Designing a minibinder against a plant retrotransposon protein

A tyrosine stands out on one of the target's loops, offering a binder both an aromatic face and a hydroxyl group. Beside it run strands with exposed backbone and a mix of oily and charged side chains. The target is the retrovirus-related Pol polyprotein from transposon TNT 1-94-like beta-barrel domain-containing protein of Dillenia turbinata, possibly just one domain of it.

Target sequence: MGDSLFEWIVDTGATYHCVPKRKLFTTYKEGDFGVTKMENNTMSQIVGIGDIIVETSTGCTLTLRDARHIPYMRMNLLSINVFEKEGYESQQKNAQWKLLKGTLLVVKGKLCSRMYKT

Starting binder sequence: NNPKPKGVVKPKDLSQKEFLKFLKMMHSEAFNLVPNYKDEPEVKRKKKILDKIIEKVKKEKVSKKEKKEIAKIVRKIRLFVEDLYAKYLKENQ

A model of the two together, with the target as the first chain:
Amino acid sequence: MGDSLFEWIVDTGATYHCVPKRKLFTTYKEGDFGVTKMENNTMSQIVGIGDIIVETSTGCTLTLRDARHIPYMRMNLLSINVFEKEGYESQQKNAQWKLLKGTLLVVKGKLCSRMYKT
Amino acid sequence: NNPKPKGVVKPKDLSQKEFLKFLKMMHSEAFNLVPNYKDEPEVKRKKKILDKIIEKVKKEKVSKKEKKEIAKIVRKIRLFVEDLYAKYLKENQ
Repeated sequence: MGDSLFEWIVDTGATYHCVPKRKLFTTYKEGDFGVTKMENNTMSQIVGIGDIIVETSTGCTLTLRDARHIPYMRMNLLSINVFEKEGYESQQKNAQWKLLKGTLLVVKGKLCSRMYKT
Repeated sequence: NNPKPKGVVKPKDLSQKEFLKFLKMMHSEAFNLVPNYKDEPEVKRKKKILDKIIEKVKKEKVSKKEKKEIAKIVRKIRLFVEDLYAKYLKENQ
């Protein structure tokens, strides 16, 4: 695909998964979910909520539950906090981020700067 | 550097200055996304609605109730624009 795609960034401080594109959602509900203040002091509206189903590079199916739709964003943000509440284990080792459920490796990504990229 | 969310506030709880900033940013980003549809009647109508809202908020303080209602209008405009942009991308493959 020749189009530029937004990166997937893993964040330990994020309360929710957040994505800019409506097309990513498998289920979707429009609604008033507030306005988020961004690190650069801009403001963006949360316009919807839903689940996103992705196939990972390890061949697993991962569901991002109750992700927030924020069209202004220029990245897809994954919340480690949400995954851990859902029974996943997050590991950071050898400049890699891994997400596991039991012994199953669900996601593997490369650590970049202060966040993982897919 | 891509900015990350820091926190969530209800639209009604934004200050007047913050609310105006939010409206201006939404206006600019949304309608610059669909320049090829600028002459479509629905796009022109939605832009006119937002232009009038921005002028009102520049001239007078709006209540919390008004901020909540305006935010609903803005959300629906943004979703309309996002759908139109998706159509543009599909047509230009």

The 93-residue binder meets the target with its N-terminal loop and its first and third helices. Every structure and every effect on binding here comes from computation, not experiment. Each trial makes several substitutions in the working design, the best so far, and is compared with it. Target residues are labelled as such; all others are the binder's.

Does Phe22Val/Met25Val/Arg75Pro/Arg78Leu reduce predicted affinity? Phe22, Met25 and Arg78 rest on target Val35, Thr42 and Pro71 respectively, while Arg75 forms a salt bridge with target Glu30. Yes, predicted affinity falls steeply, and no reliable pose emerges. Proline cannot supply that salt bridge and tends to break helices, though any of the four substitutions could contribute.

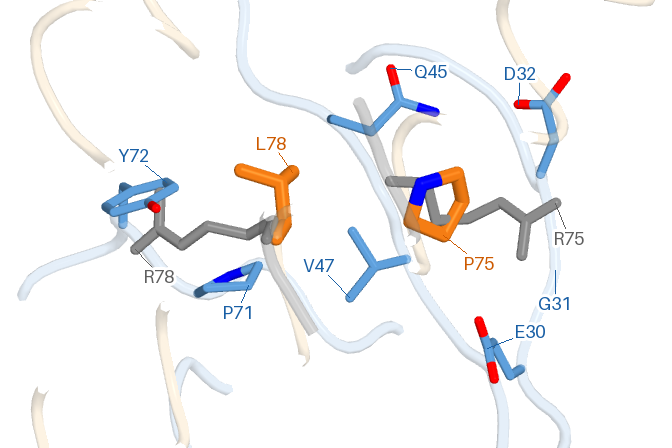
Arg75Pro/Arg78Leu near target Glu30, Val47 and Pro71, with old side chains gray, new ones orange and target residues blue. Throughout, dashed lines are the polar contacts of just the one model drawn; the text goes by what most predictions agree on, which may be fewer bonds.

Is the Pro5Asp/Pro11Asn/Ala71Asn/Arg78Tyr variant predicted to hold the target more tightly? Pro5 lies against target Thr36, Met38 and Met73, Pro11 against target Val35 and Arg78 against target Pro71; Ala71's backbone bonds to target Gln45. Seemingly not; its grip loosens greatly, leaving its placement uncertain. Polar replacements for the prolines may cost both loop stiffness and nonpolar contact.

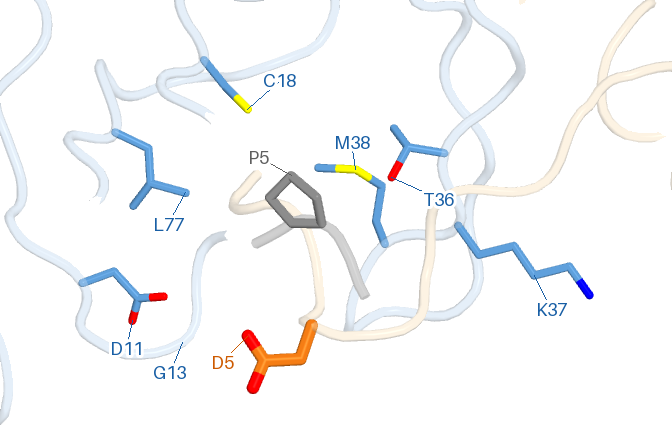
Pro5Asp, laid onto the earlier pose, near target Thr36 and Met38.

Does Lys4Pro/Lys6Ser/Met25Asp/Val81Thr help or hurt? Lys4 pairs with target Asp11, Lys6 bonds backbone to backbone with target Lys37, Met25 touches target Thr42, and Val81 has no steady partner. It helps greatly in the prediction, and this becomes the working design. Pro4 gives up the salt bridge but nestles against target Glu39, Leu77 and Met115. Ser6 and Asp25 add side-chain hydrogen bonds to the target backbone at Lys37 and Met43 respectively, while Thr81 stays clear. A stiffer loop and these short polar anchors may share the credit.

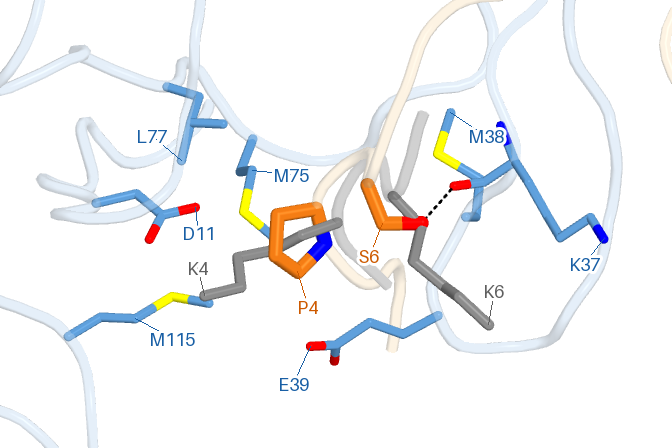
Lys4Pro/Lys6Ser beside target Asp11, Lys37, Glu39 and Leu77.

Does Asn2Thr/Pro5Ser/Asp25Val/Arg78Lys lower computed affinity? Asn2 and Asp25 bond to the target backbone at Tyr72 and Met43, Pro5 sits against target Met38 and Leu77, and Arg78 meets target Pro71. Yes, computed affinity drops sharply. The new residues at most graze the target, and Ser6 loses its backbone pairing, suggesting that the loop has slipped.

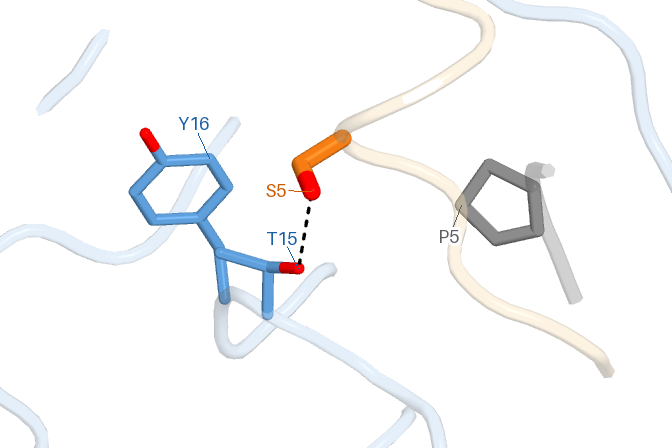
Pro5Ser near target Thr15 and Tyr16, with the old binder laid onto the new pose.

Is the Ser6Phe/Val9Met/Glu18Ile/Arg75His variant expected to grip more firmly? Ser6 and Val9 pair with the target backbone at Lys37 and Val35, Glu18 touches target Met43, and Arg75 bridges to target Glu30. Seemingly not; the modelled grip is far weaker, with no dependable pose. Phenylalanine lacks serine's hydroxyl, and histidine, short and mostly neutral, is probably a poor stand-in for arginine.

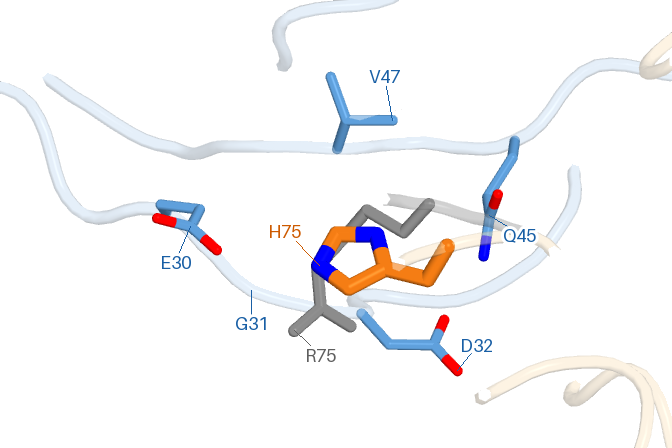
Arg75His beside target Glu30, Gln45 and Val47.

Does Ala71Leu/Arg78Ala/Tyr85Lys/Leu89Met help or hurt? Ala71's backbone bonds to target Gln45 and Arg78 leans on target Pro71, while Tyr85 and Leu89 only skim the target. Neither, by prediction, so the working design stays. Leu71 keeps the backbone bond, Ala78 touches target Pro71 and Tyr72, and Lys85 and Met89 contribute little contact. Position 78 apparently can do without a long, charged side chain.

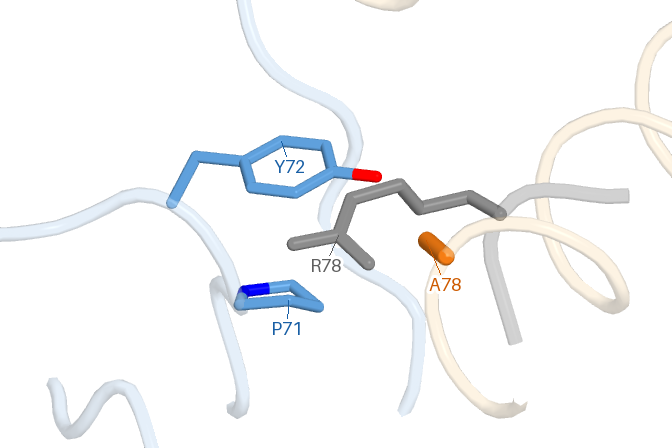
Arg78Ala next to target Pro71 and Tyr72.

Does Pro3Met/Lys10Phe/Pro11Val/Ala71Val weaken predicted binding? Pro3 covers target Met38 to Asn40, Lys10 brushes target Asp32, Pro11 meets target Asp32 and Val35, and Ala71 bonds to target Gln45. Yes, predicted binding weakens greatly, and the binder has no clear placement. Removing two prolines may leave the loop too floppy.

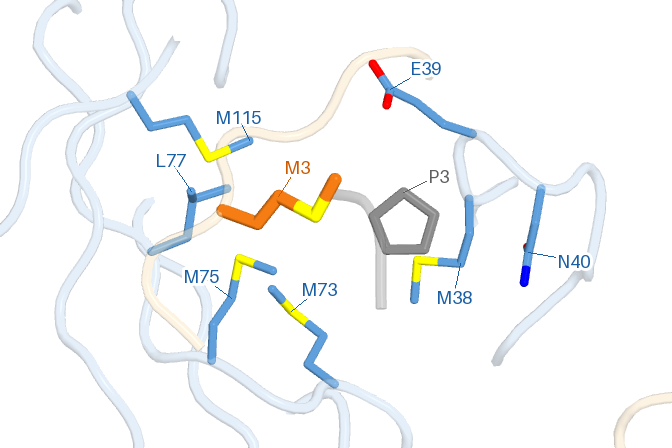
Pro3Met, laid onto the earlier pose, near target Met38, Glu39 and Asn40.

Does the Glu18Asp/Glu29Met/Ala71Leu/Tyr85Phe variant hold on more tightly in the model? Glu18 touches target Met43, Glu29 bonds to target Ser44, Ala71 bonds to target Gln45, and Tyr85 grazes target Met1. Seemingly not; its modelled hold loosens markedly. The binder shifts, and Leu71 loses the backbone bond. Met29 lies against target Thr42 and Tyr72 but no longer bonds to the serine. Since Ala71Leu was tolerated earlier, the lost polar group at 29 is a plausible suspect.

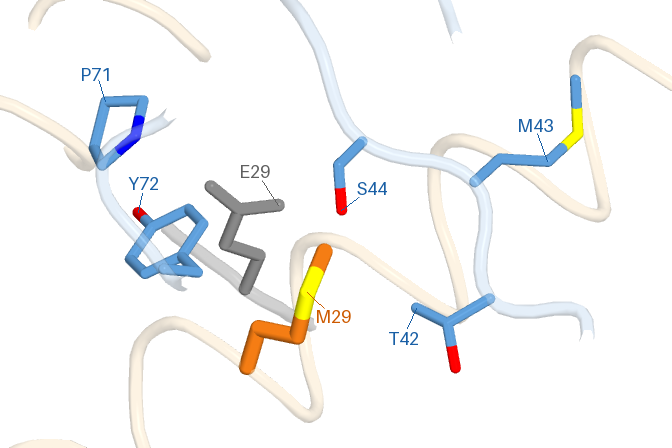
Glu29Met among target Thr42, Ser44 and Tyr72.

Does Asn2Ser/Lys10Ala/Lys21Thr/Arg75Glu help or hurt? Asn2 and Lys21 bond to the target backbone at Tyr72 and Asn41, Lys10 skims target Asp32, and Arg75 pairs with target Glu30. It hurts badly in the prediction, and no trustworthy pose results. Glu75 would face another negative charge, probably turning attraction into repulsion.

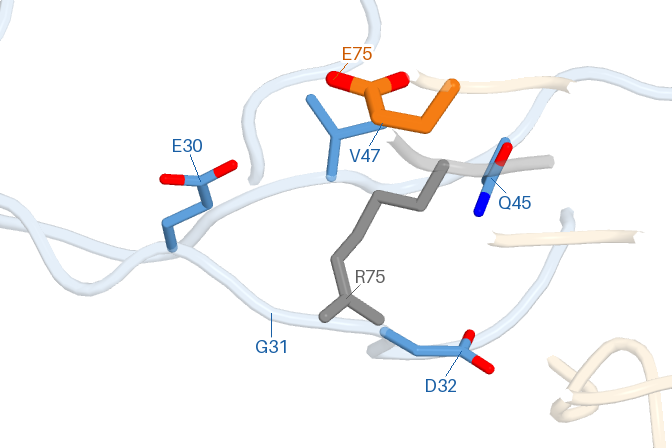
Arg75Glu near target Glu30 and Val47.

Does Pro3Gly/Pro4Phe/Glu29Ala/Leu79Phe reduce modelled affinity? Both prolines touch target Glu39, Glu29 bonds to target Ser44, and Leu79 rests on target Glu30 and Val47. Yes, modelled affinity decreases. Phe4 reaches target Ile9 and gains a backbone bond, and Phe79 keeps leucine's partners. But Gly3 makes only faint contact and Ala29 drops the hydrogen bond, losses that may outweigh the gains.

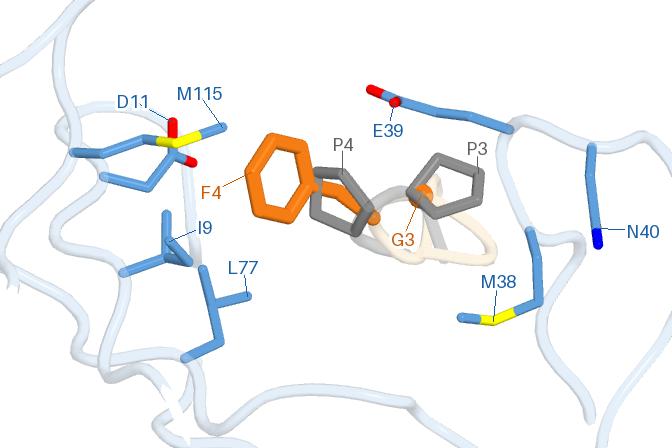
Pro3Gly/Pro4Phe beside target Ile9, Glu39 and Leu77.

Is the Asn2Pro/Pro3Val/Lys76Glu/Leu79Ser variant predicted to bind more tightly? Asn2 and Pro3 lie along target Arg74 and Glu39 respectively, Lys76 forms a salt bridge with target Glu30, and Leu79 covers target Val47. Seemingly not; predicted binding is far looser and the pose unresolved. Glu76 could repel the target glutamate, while serine would leave the valine poorly covered.

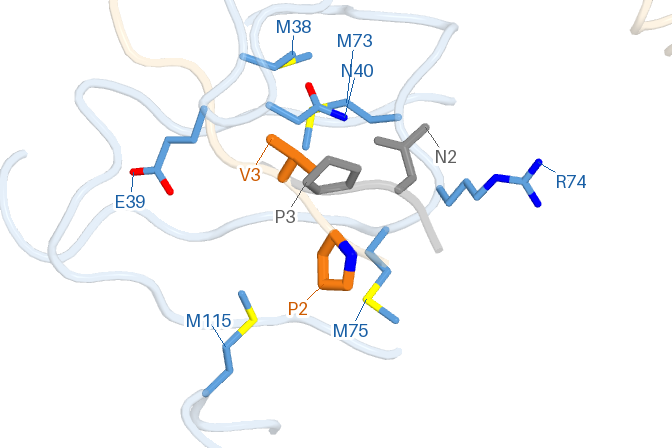
Asn2Pro/Pro3Val near target Met38, Glu39 and Arg74.

Does Gly7Ala/Lys10Gly/Asp25Glu/Leu89Phe help or hurt? Gly7's backbone bonds to target Thr36 and Asp25 to the backbone of target Met43; Lys10 and Leu89 make only passing contact. It hurts, according to the model. Yet Glu25 keeps its bond, Ala7 adds backbone pairing with target Lys37, and only marginal contacts vanish. The contacts do not explain the decline.

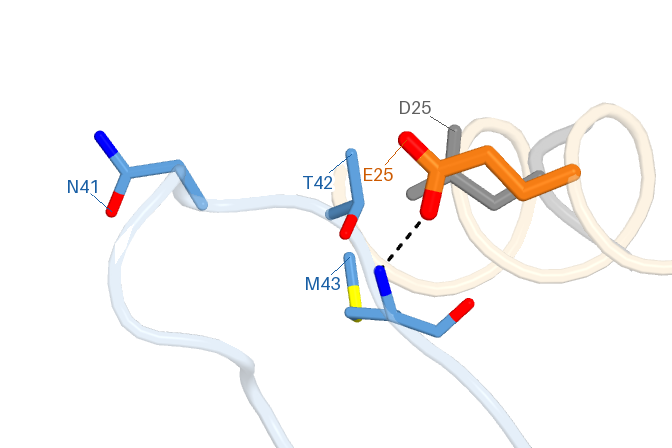
Asp25Glu beside target Thr42 and Met43.

Does Gly7Ala/Pro11Phe/Phe22Leu/Lys76Leu lower expected affinity? Gly7 bonds to target Thr36, Pro11 and Phe22 both press on target Val35, and Lys76 pairs with target Glu30. Yes, expected affinity falls a long way. Ala7 again adds a backbone bond, and Phe11 and Leu22 still reach the valine. However, Leu76 cannot form the salt bridge, and Lys21 loses its bond to target Asn41. Nonpolar contact seems not to compensate.

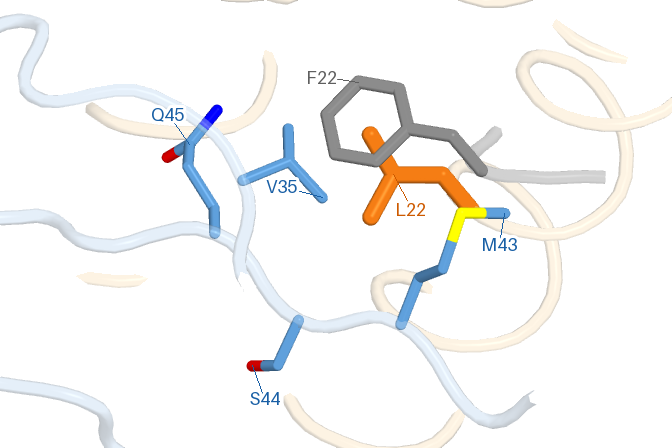
Phe22Leu against target Val35, Met43 and Ser44.

Does the Pro4Glu/Val9Ala/Glu18Thr/Met26Gln variant have a firmer predicted hold? Pro4 touches target Leu77 and Met115, Val9 pairs with the backbone of target Val35, Glu18 meets target Met43, and Met26 rests on target Ser44 and Gln45. Seemingly not; the predicted hold is much looser. Ala9 and Thr18 keep their contacts and Gln26 bonds to target Met43, but Glu4 lands near target Asp11. Repulsion may explain why neighboring Asn2 and Pro3 shed contacts.

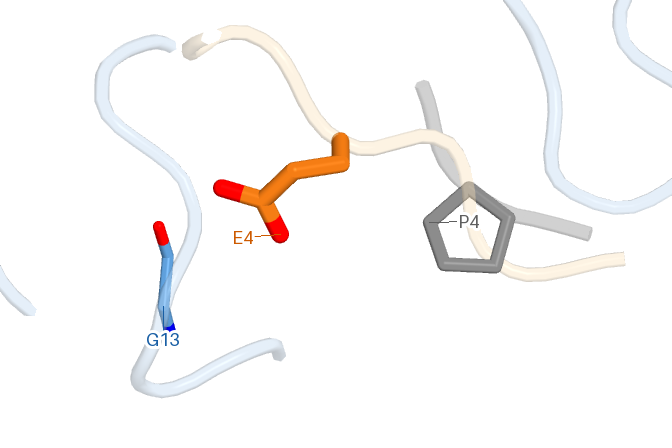
Pro4Glu near target Gly13, with the old binder laid onto the new pose.

Does Pro5Leu/Asp25Ser/Arg75Tyr/Leu79Ser help or hurt? Pro5 sits against target Met38, Asp25 bonds to target Met43, and Arg75 and Leu79 share target Glu30 and Val47. It hurts severely in the computation, which settles on no convincing pose. Contacts in the loop and both helices change at once, so the blame cannot be divided, although tyrosine offers the target glutamate no positive charge.

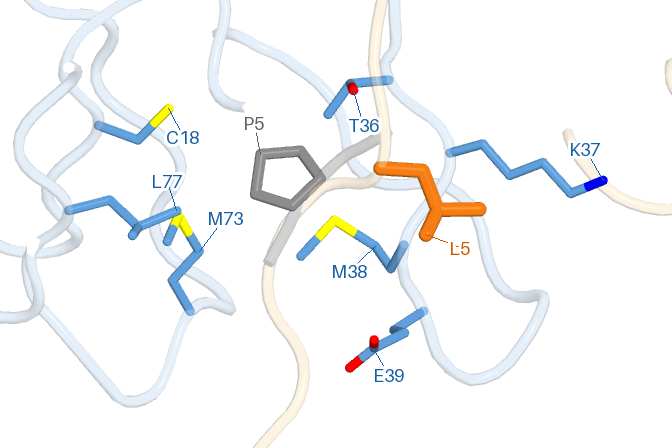
Pro5Leu near target Cys18, Thr36 and Met38.

Does Asp25Gln/Glu29Tyr/Arg78His/Leu79Lys reduce computed affinity? Asp25 and Glu29 bond to target Met43 and Ser44, while Arg78 and Leu79 touch target Pro71 and Val47. Yes, computed affinity plunges, and the binder's position is uncertain. Two new rings may crowd target Tyr72, and lysine would bring charge to a partly oily patch.

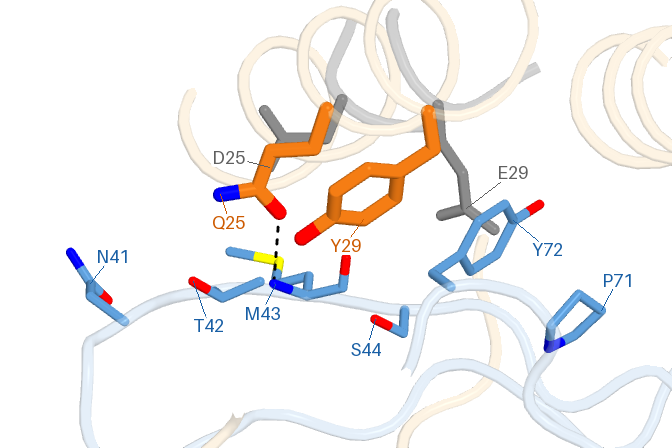
Asp25Gln/Glu29Tyr near target Met43, Ser44 and Tyr72.

Is the Pro3Val/Pro4Val/Lys21Ala/Glu82Tyr variant expected to hold on more tightly? The prolines lie against target Glu39, Lys21 bonds to target Asn41, and Glu82 brushes target Pro20 and Pro71. Seemingly not; its modelled grip stays similar, and the working design is unchanged. Val3 touches target Met38 and Met73, but Val4 and Ala21 make little contact. Tyr82 settles against target Arg22, His69 and Pro71 and bonds to the arginine's backbone, perhaps offsetting those losses.

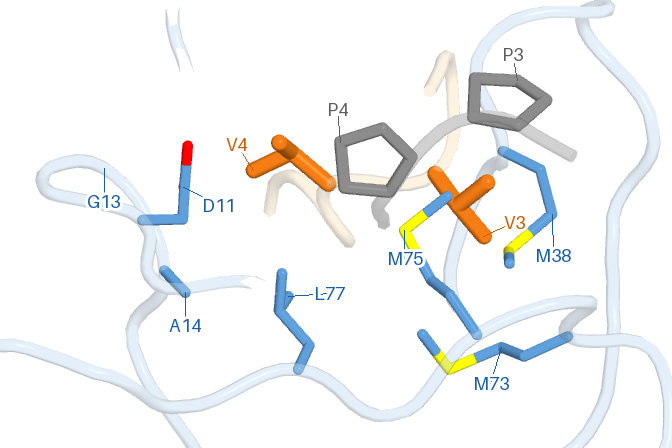
Pro3Val/Pro4Val near target Asp11, Met38 and Met73.

Does Asn1Gln/Glu18Asp/Arg78Ser/Leu79Phe help or hurt? Asn1 has no steady partner, Glu18 touches target Met43, Arg78 meets target Pro71, and Leu79 covers target Glu30 and Val47. It helps, by prediction, and becomes the working design. Ser78 hydrogen-bonds to target Tyr72, and Phe79 extends its reach to target Tyr28 and His69. Gln1 merely grazes the target, and Asp18 keeps the old contact. Both Leu79Phe and Glu18Asp appeared in poorer variants, so context matters; the small serine may let helix 3 seat the ring better.

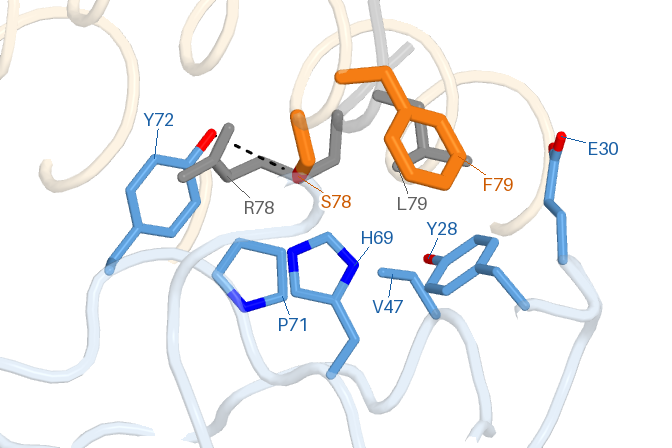
Arg78Ser/Leu79Phe among target Tyr28, Val47, His69 and Tyr72.

Does Lys21Ala/Asp25Asn/Ala30Ile/Thr81Val lower predicted affinity? Lys21 and Asp25 bond to the target backbone at Asn41 and Met43, Ala30 touches target Tyr72, and Thr81 now hydrogen-bonds to that tyrosine. Yes, predicted affinity decreases greatly. Asn25 keeps its bond and adds one to target Ser44, but Ala21 and Val81 lose theirs, and Glu29's salt bridge to target Arg74 disappears. Lys21Ala was tolerated earlier in other company, so a disturbance around the tyrosine, which the bulkier Ile30 still touches, may matter more.

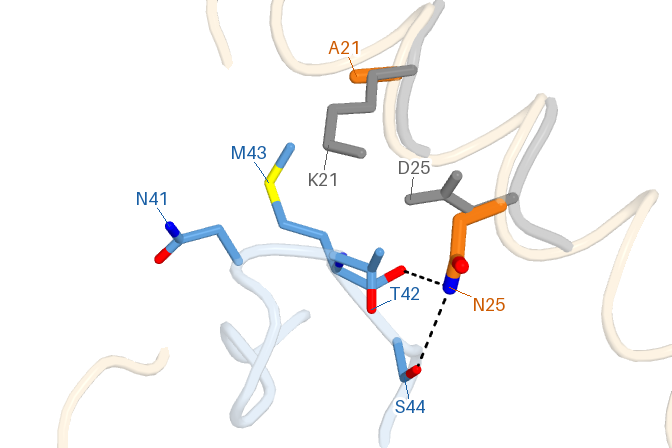
Lys21Ala/Asp25Asn beside target Asn41, Met43 and Ser44.

The best design overall carries Lys4Pro/Lys6Ser/Met25Asp/Val81Thr and Asn1Gln/Glu18Asp/Arg78Ser/Leu79Phe. It is predicted to bind far better than the starting design, with a confidently modelled interface.

Final binder sequence: QNPPPSGVVKPKDLSQKDFLKFLKDMHSEAFNLVPNYKDEPEVKRKKKILDKIIEKVKKEKVSKKEKKEIAKIVRKISFFTEDLYAKYLKENQ

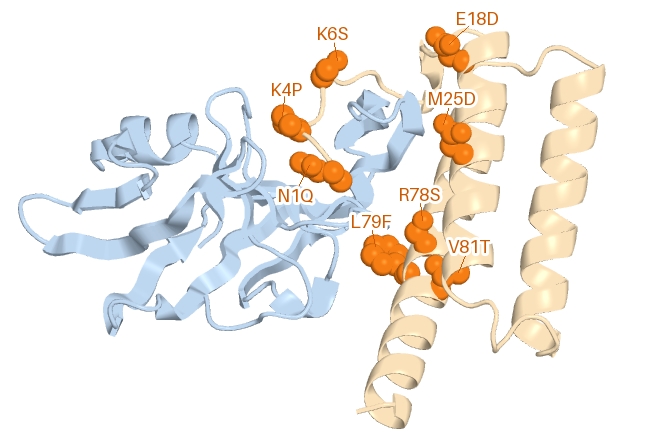
The final complex, with the target pale blue, the binder pale orange and side chains that differ from the start as orange spheres.

Because substitutions always came in groups, what this target wants from a binder is inferred. The predictions favor a firm N-terminal loop whose backbone, at positions 6, 7 and 9, bonds along the target strand from Val35 to Lys37. Pro5 and Pro11 supply compact nonpolar contact, and every variant replacing either fared much worse. Positions 3 and 4 look more forgiving, though an acid at 4, near target Asp11, is best avoided.

On helix 1, the predictions favor Phe22 over target Val35 and Met43, a short acid at 25 bonding to the target backbone, and Glu29 within reach of target Arg74. Target Tyr72 appears best served by Met26, Ala30 and Leu33 around it, with small hydroxyl side chains at 78 and 81 as hydrogen-bond partners.

On helix 3, they favor positive charges at 75 and 76 facing target Glu30, and a large nonpolar side chain at 79 over target Val47, preferably phenylalanine alongside Ser78. They disfavor losing or reversing those charges, placing polar residues at 79, or putting a ring at 78.